Mutating a nanobody against translation initiation factor 1A

The target, translation initiation factor 1A: MSRGHQTQEVRRVRTPRRGEIPGVVEQIMGHGKLKVRCADGHIRLGRIPGKMKKRIWIREGDVVLVKPWEFQSEEKADIVWRYTRTESNWLERKGYLKL

The starting nanobody, numbered sequentially along its chain: EVQLVESGGGVVQPGGSLRLSCAASGFTDNNQPMYWYRQAAGIERELIASILTIGVTYYVDSVKGRFTISRDNSENTMYLQMNSLRAEDTGLYYCARYRPPPPGAPFKPGKIPTYWGQGTLVTVSS

The two are predicted to dock like this:
Amino acid sequence: MSRGHQTQEVRRVRTPRRGEIPGVVEQIMGHGKLKVRCADGHIRLGRIPGKMKKRIWIREGDVVLVKPWEFQSEEKADIVWRYTRTESNWLERKGYLKL
Amino acid sequence: EVQLVESGGGVVQPGGSLRLSCAASGFTDNNQPMYWYRQAAGIERELIASILTIGVTYYVDSVKGRFTISRDNSENTMYLQMNSLRAEDTGLYYCARYRPPPPGAPFKPGKIPTYWGQGTLVTVSS
């Protein structure tokens, strides 16, 4: 759990890349799946990649970035990033998730 | 008796600025995402910007760098600062807010169900 372990992450907070959409985890669905309320106006079933499951915990209320699948893009996505509590608090205070 | 009331629309010249507001009332959970949509004549409403309660924002490409969404959770108000306005920005601007499903409703991925305001008109013309 040492990845992303930076005490001051304000200048290194990941911003969405092309095709990535921020969202909030509404529910843990089990089996590596999440219900994600996405900023583009869709609720998607999010898939957590196996590599990510081994390294990080995702909880309800976490802010994530998702990449919609090419097929069923309004309904399904892969999780590509999870913001830490520190990053989320900083972003809230500064108003900084510019896309 | 939930309400969303937009204000701040008007007539401006190209290159001008406007600031829209959306006042929300009657909601029991003010931590839900909020959205700005717009509708030009003959076109469906389109999402243009959104903001999560923690300040995470999203913009469609056509407004990036020109529009800024913000919210004041203490006043249940969302804003849209529109700069460098163009003729194609003309339209009716709506705020919208996530409408959670009833308890026990099955999960349905797709478009987020929302409450809508009545809209405020923005006209950009010379």

All structures and outcomes here are computed, not measured, and real binding may differ.

Q: The binder's Y58, in CDR2, rests against target I21, A39 and D40. What does Y58L do?

A: Predicted affinity is far lower, and the mutant cannot be placed reliably on the target. Leucine is hydrophobic, so that property alone seems unable to replace the broad tyrosine ring.

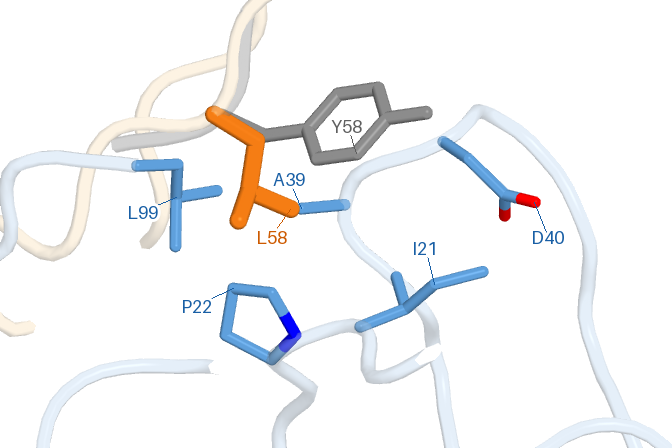
Y58L, overlaid on the earlier pose, with the old side chain gray, the new one orange and target residues including I21, A39 and D40 blue. The close-ups each come from a single predicted structure, whose polar contacts are dashed; the text counts only contacts that most of the models share.

Q: What about Y58S, a small polar residue facing the same patch?

A: Again predicted affinity is far lower than at the start, with no dependable pose. Serine keeps a hydroxyl but probably cannot reach the surface the ring covers.

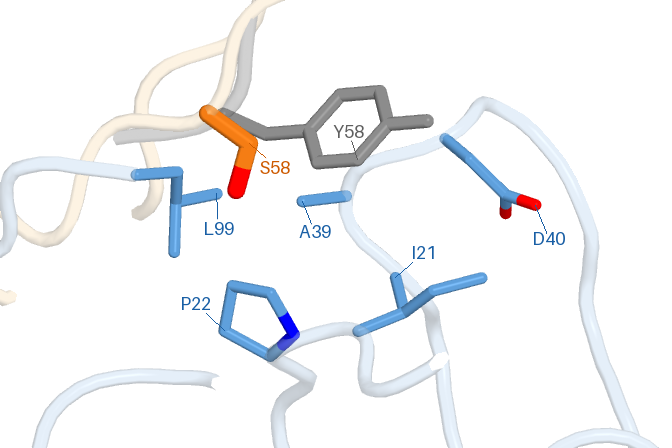
Y58S on the earlier pose, beside target I21, A39 and D40.

Q: The binder's F107, in CDR3, lies against target K35, I43 and L45. How does Y58R/F107H fare?

A: It has much lower predicted affinity and an uncertain placement. Both replacements are more polar and may pack poorly, but their effects cannot be separated.

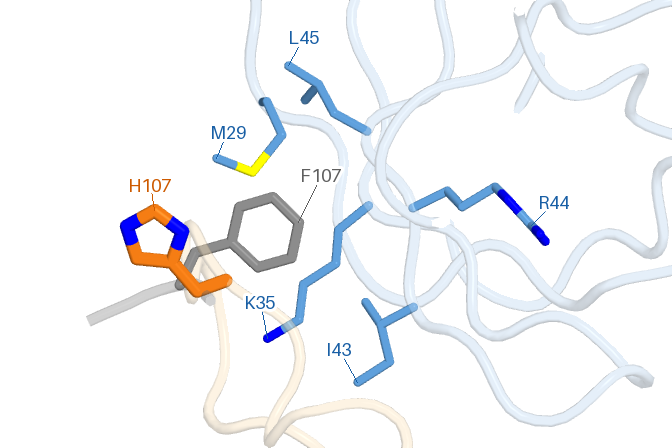
F107H on the earlier pose, near target K35, I43 and L45.

Q: What happens when Y58D puts an acid where the ring meets target A39 and D40?

A: Predicted affinity is far lower, and no convincing complex forms in the model. Repulsion from target D40 is possible, though leucine and serine suggest that losing the ring is enough.

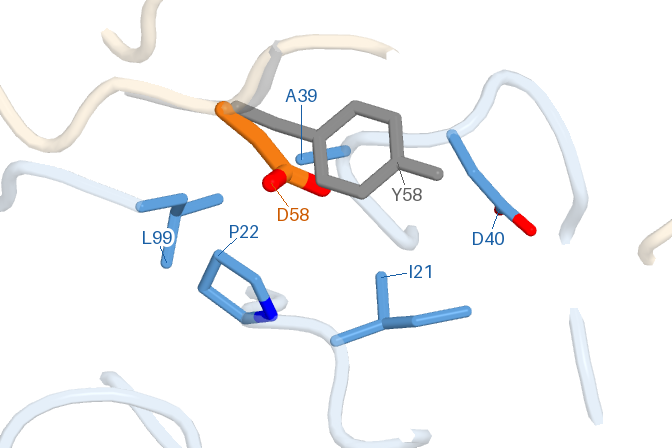
Y58D on the earlier pose, beside target A39 and D40.

Q: The binder's P33, in CDR1, grazes target R37, while F107 covers target K35, I43 and L45. What follows from P33Q/F107E?

A: Much lower predicted affinity follows, with no trustworthy contacts to inspect. Glutamate is probably a poor partner for target I43 and L45, although P33Q may contribute.

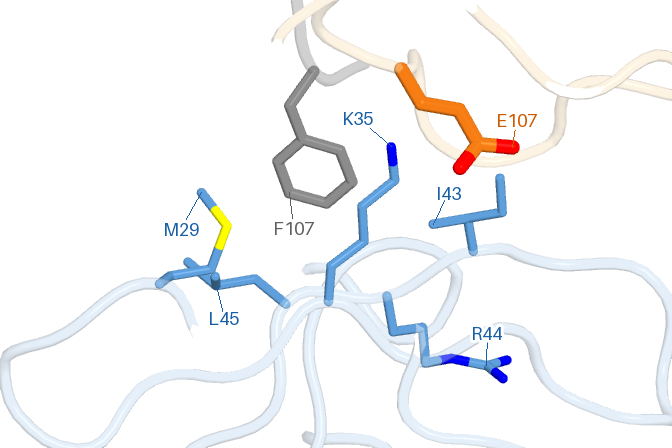
F107E on the earlier pose, near target K35, I43 and L45.

Q: The binder's Y35, in CDR1, shares target A39 with Y58. What does Y35V/Y58R do?

A: Predicted affinity is far lower and the pose unresolved. This fits the other Y58 replacements and says little about Y35 itself. The starting nanobody remains the best design so far.

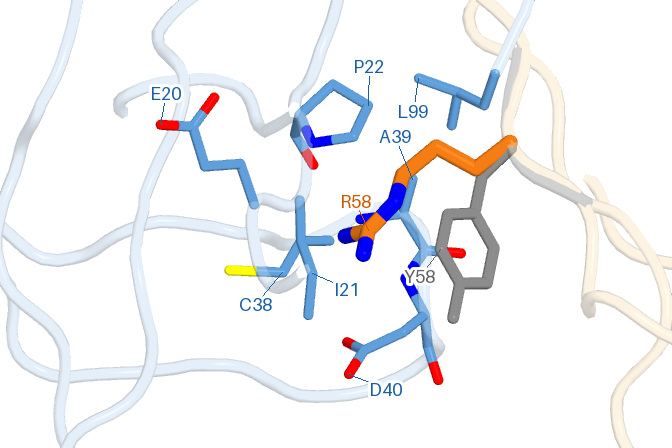
Y58R on the earlier pose, near target E20, I21, A39 and D40.

Q: The binder's I54, in CDR2, touches target V63 and the helix residue S88. What about I54R?

A: Predicted affinity is higher, and this becomes the best design so far. Arginine keeps the target V63 contact, hydrogen bonds to S88, N89 and the G61 backbone, and forms a salt bridge with E92. Its long stem and charged tip seem suited to a site that is partly hydrophobic and partly polar. The pose also shifts, bringing binder L52 onto target A39 and binder F107 onto target M29.

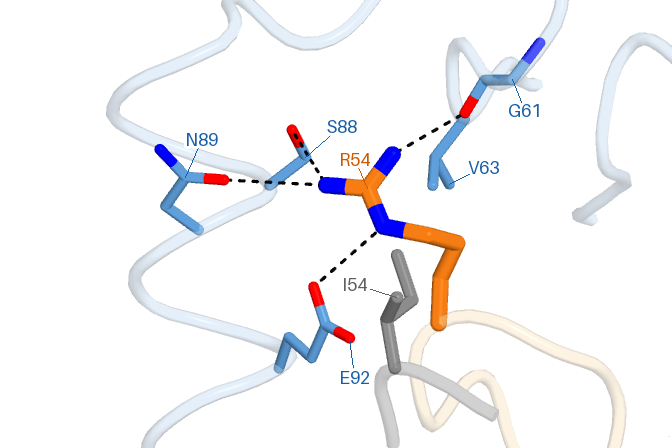
I54R among target G61, V63, S88, N89 and E92.

Q: The binder's R54 now holds that network, and G110 in CDR3 shares a backbone hydrogen bond with target I43. How does R54N/G110H compare?

A: Its predicted affinity is far lower, with no reliable pose. Asparagine may lack the reach, and histidine may crowd the backbone pairing; either could be responsible.

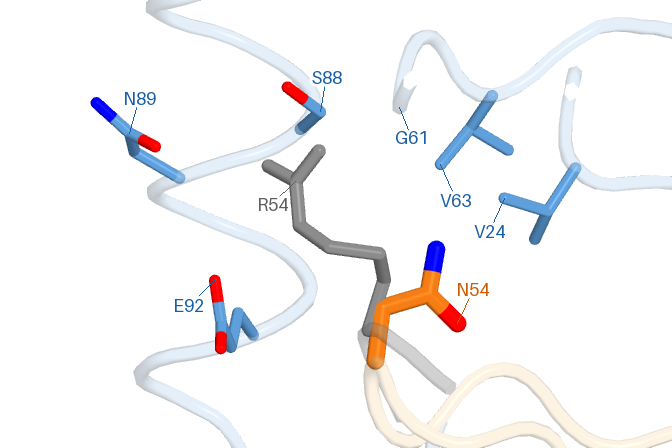
R54N on the earlier pose, near target V63, S88, N89 and E92.

Q: In CDR3, binder Y98 leans on target R37 and I43, and binder K111 on target H42. What does Y98D/K111E do?

A: It gives much lower predicted affinity and leaves the placement in doubt. Lost ring packing is a plausible cause, but so is the added negative charge on the loop.

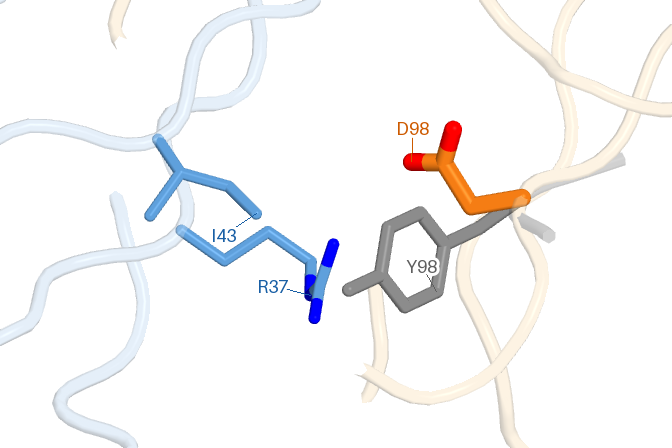
Y98D on the earlier pose, beside target R37 and I43.

Q: The binder's T57, in CDR2, hydrogen bonds to the target L97 backbone. What if T57D/Y98M changes both it and the ring against target R37 and I43?

A: Predicted affinity is lower. Binder D57 gains a salt bridge with target K98, but binder M98 only brushes target R37 and G41. The new charge pair apparently cannot repay the lost packing and hydrogen bond.

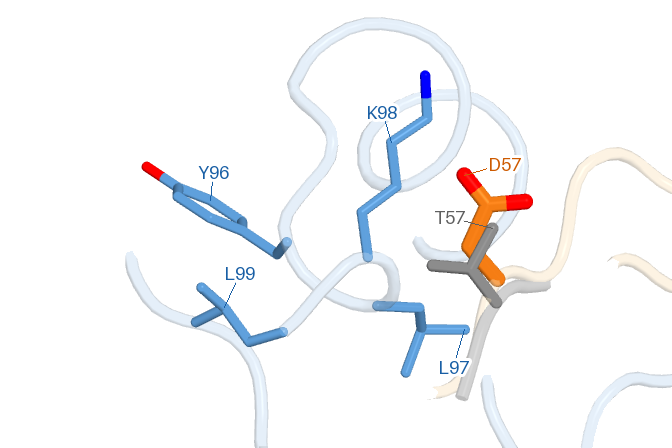
T57D beside target Y96, L97, K98 and L99.

Q: What happens when R54G removes the binder side chain spanning target V63 and the helix?

A: The mutant has lower predicted affinity. Glycine scarcely reaches target S88 and E92. Although binder L52 gains contact with target G23 and binder Y98 bonds to target E26, the arginine's interactions seem to be worth more.

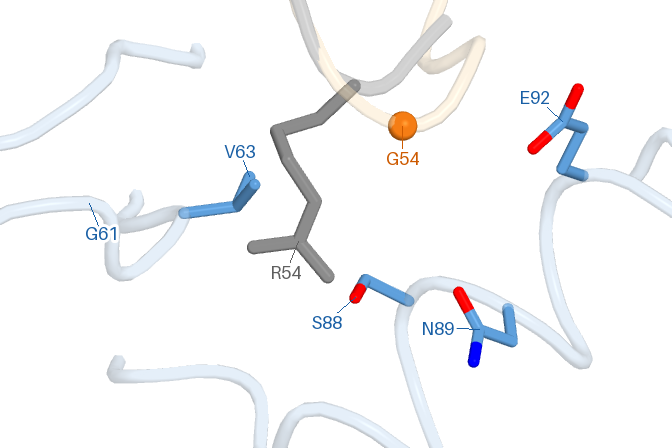
R54G near target G61, V63, S88, N89 and E92.

Q: Binder P33 now sits against target R37, while G55 in CDR2 skims target G95, Y96 and L97. What does P33D/G55N do?

A: Predicted affinity is higher, so both mutations join I54R in the best design so far. Binder D33 forms a salt bridge with target R37, and N55 rests on target E92. Binder Y98 also bonds to target E26 and F107 reaches target R44, while R54 loses its salt bridge and I112 leaves target I43. Pairing an acid with arginine is an appealing explanation, but neither mutation is tested alone.

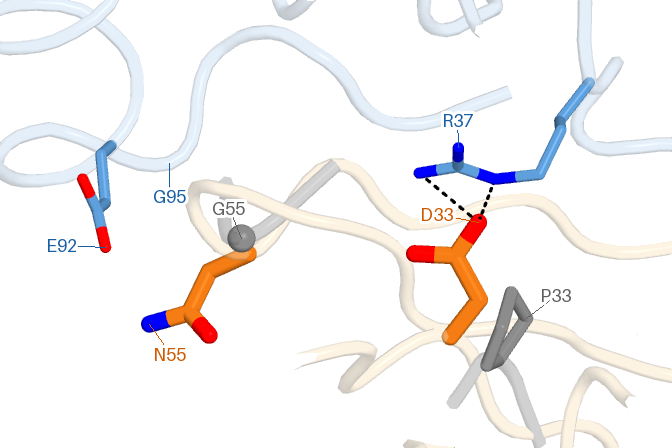
G55N and P33D with target R37, E92 and G95.

Q: Binder V56, in CDR2, touches target P22, V63 and L97, and Y98 contacts target E26 and R37. How does V56L/Y98R fare?

A: Predicted affinity is essentially unchanged, and neither mutation is kept. Leucine adds contact with target G23. Arginine forms a salt bridge with target E26 but lies near the positive R37, so attraction and repulsion may cancel. Contacts elsewhere are both gained and lost.

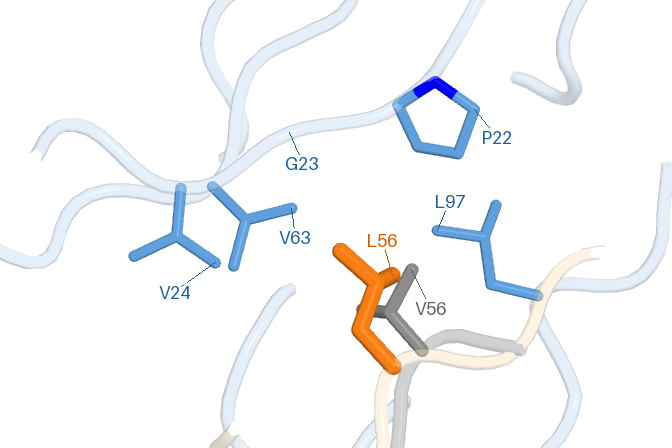
V56L among target P22, G23, V63 and L97.

Q: Binder F107 now spans target M29, K35, I43, R44 and L45, while K111 lightly touches target G41, H42 and I43. What about F107E/K111S?

A: This time predicted affinity is lower. Glutamate keeps target I43 and makes a backbone hydrogen bond with K35, but loses the wider packing and approaches the negative E26. Serine stays peripheral, making F107E the likelier cause, though it is not isolated.

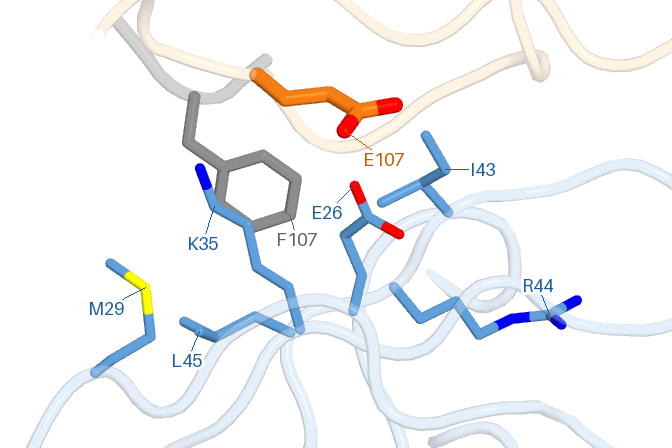
F107E with target E26, M29, K35, I43 and L45.

Q: Binder Y35 now only grazes target G41, and L52 in CDR2 lies on target V24 and A39. What does Y35H/L52M do?

A: It leaves predicted affinity about level and is not carried forward. Methionine keeps leucine's partners and adds target R37, while histidine just reaches target A39. Similar hydrophobic coverage probably explains the tolerance.

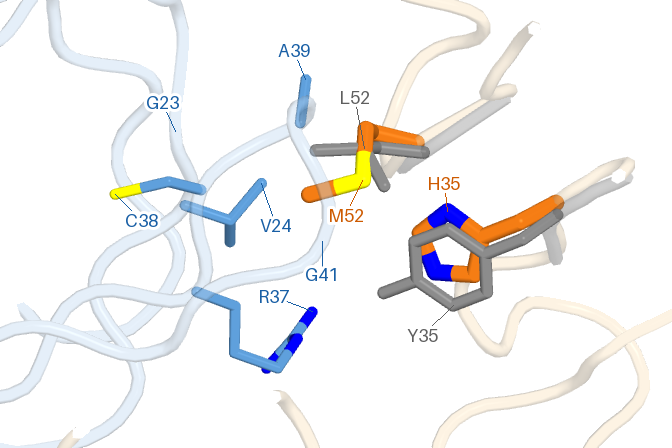
L52M and Y35H near target V24, R37, A39 and G41.

Q: Binder R54 now bonds to target S88 and lies against E92 and the like-charged R85, while V56 meets target P22, V63 and L97. How does R54K/V56I compare?

A: Predicted affinity is about the same, so the best design so far stands. Lysine touches target V63 and E92 and bonds to N89, and isoleucine keeps valine's partners. Both swaps seem to preserve the chemistry that matters.

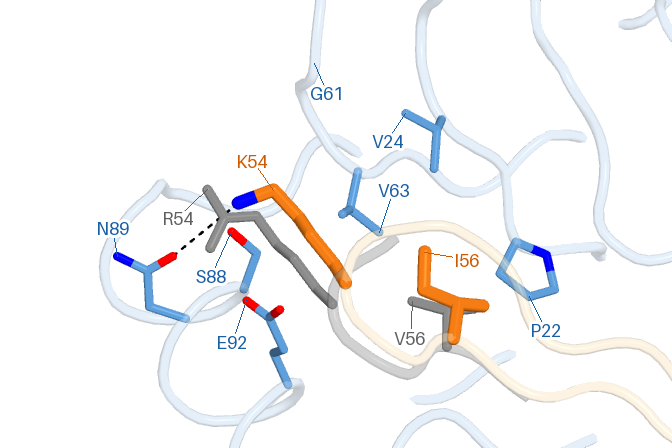
R54K and V56I with target P22, V63, N89 and E92.

Q: In CDR3, binder P109 rests on target E75, and G110 pairs with the target I43 backbone. What does P109R/G110V do?

A: Predicted affinity is far lower. Arginine gains a salt bridge with target E75, but valine loses the backbone bond, the pose shifts, and binder Y98 leaves target E26 and R37. The loop may depend on proline's rigidity, glycine's small size, or both.

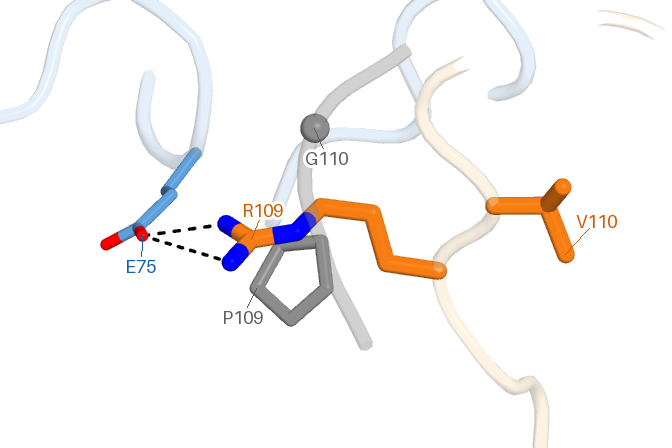
P109R and G110V near target E75, with the old binder overlaid on the new pose.

The best design overall carries P33D/I54R/G55N and has far higher predicted affinity than the start: EVQLVESGGGVVQPGGSLRLSCAASGFTDNNQDMYWYRQAAGIERELIASILTRNVTYYVDSVKGRFTISRDNSENTMYLQMNSLRAEDTGLYYCARYRPPPPGAPFKPGKIPTYWGQGTLVTVSS

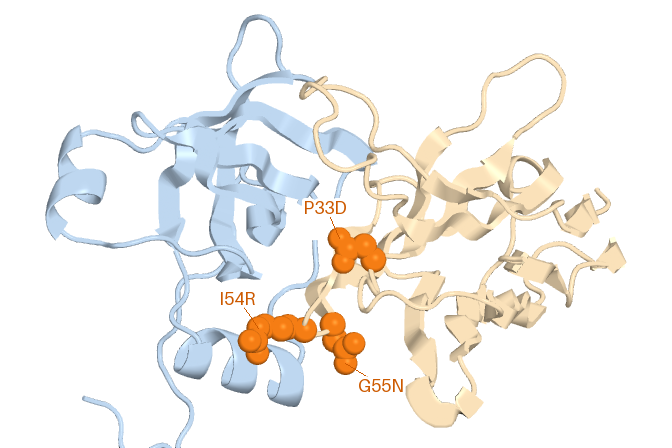
The final complex, with the target pale blue, the binder pale orange and the side chains changed by P33D/I54R/G55N as orange spheres.

The predictions favor a binder that grips this target through CDR2 and CDR3. The clearest preference is for tyrosine at binder position 58, against target A39 and D40. Combined mutants also suggest keeping F107 over target M29, I43 and L45, and Y98 beside target E26 and R37. They support retaining binder P109 and G110, in a loop where G110 and I112 bond to the target's backbone.

At binder position 54, the predictions favor a long, positive side chain that hydrogen bonds to the target helix. They also favor D33 facing target R37 together with N55 against target E92. Binder positions 52 and 56 accept similar hydrophobic residues. They disfavor removing the Y58 ring, shortening residue 54, putting an acid at 107 or adding bulk at 110, the last two seen only alongside other mutations. A new salt bridge does not ensure higher predicted affinity when packing or backbone bonds are lost with it.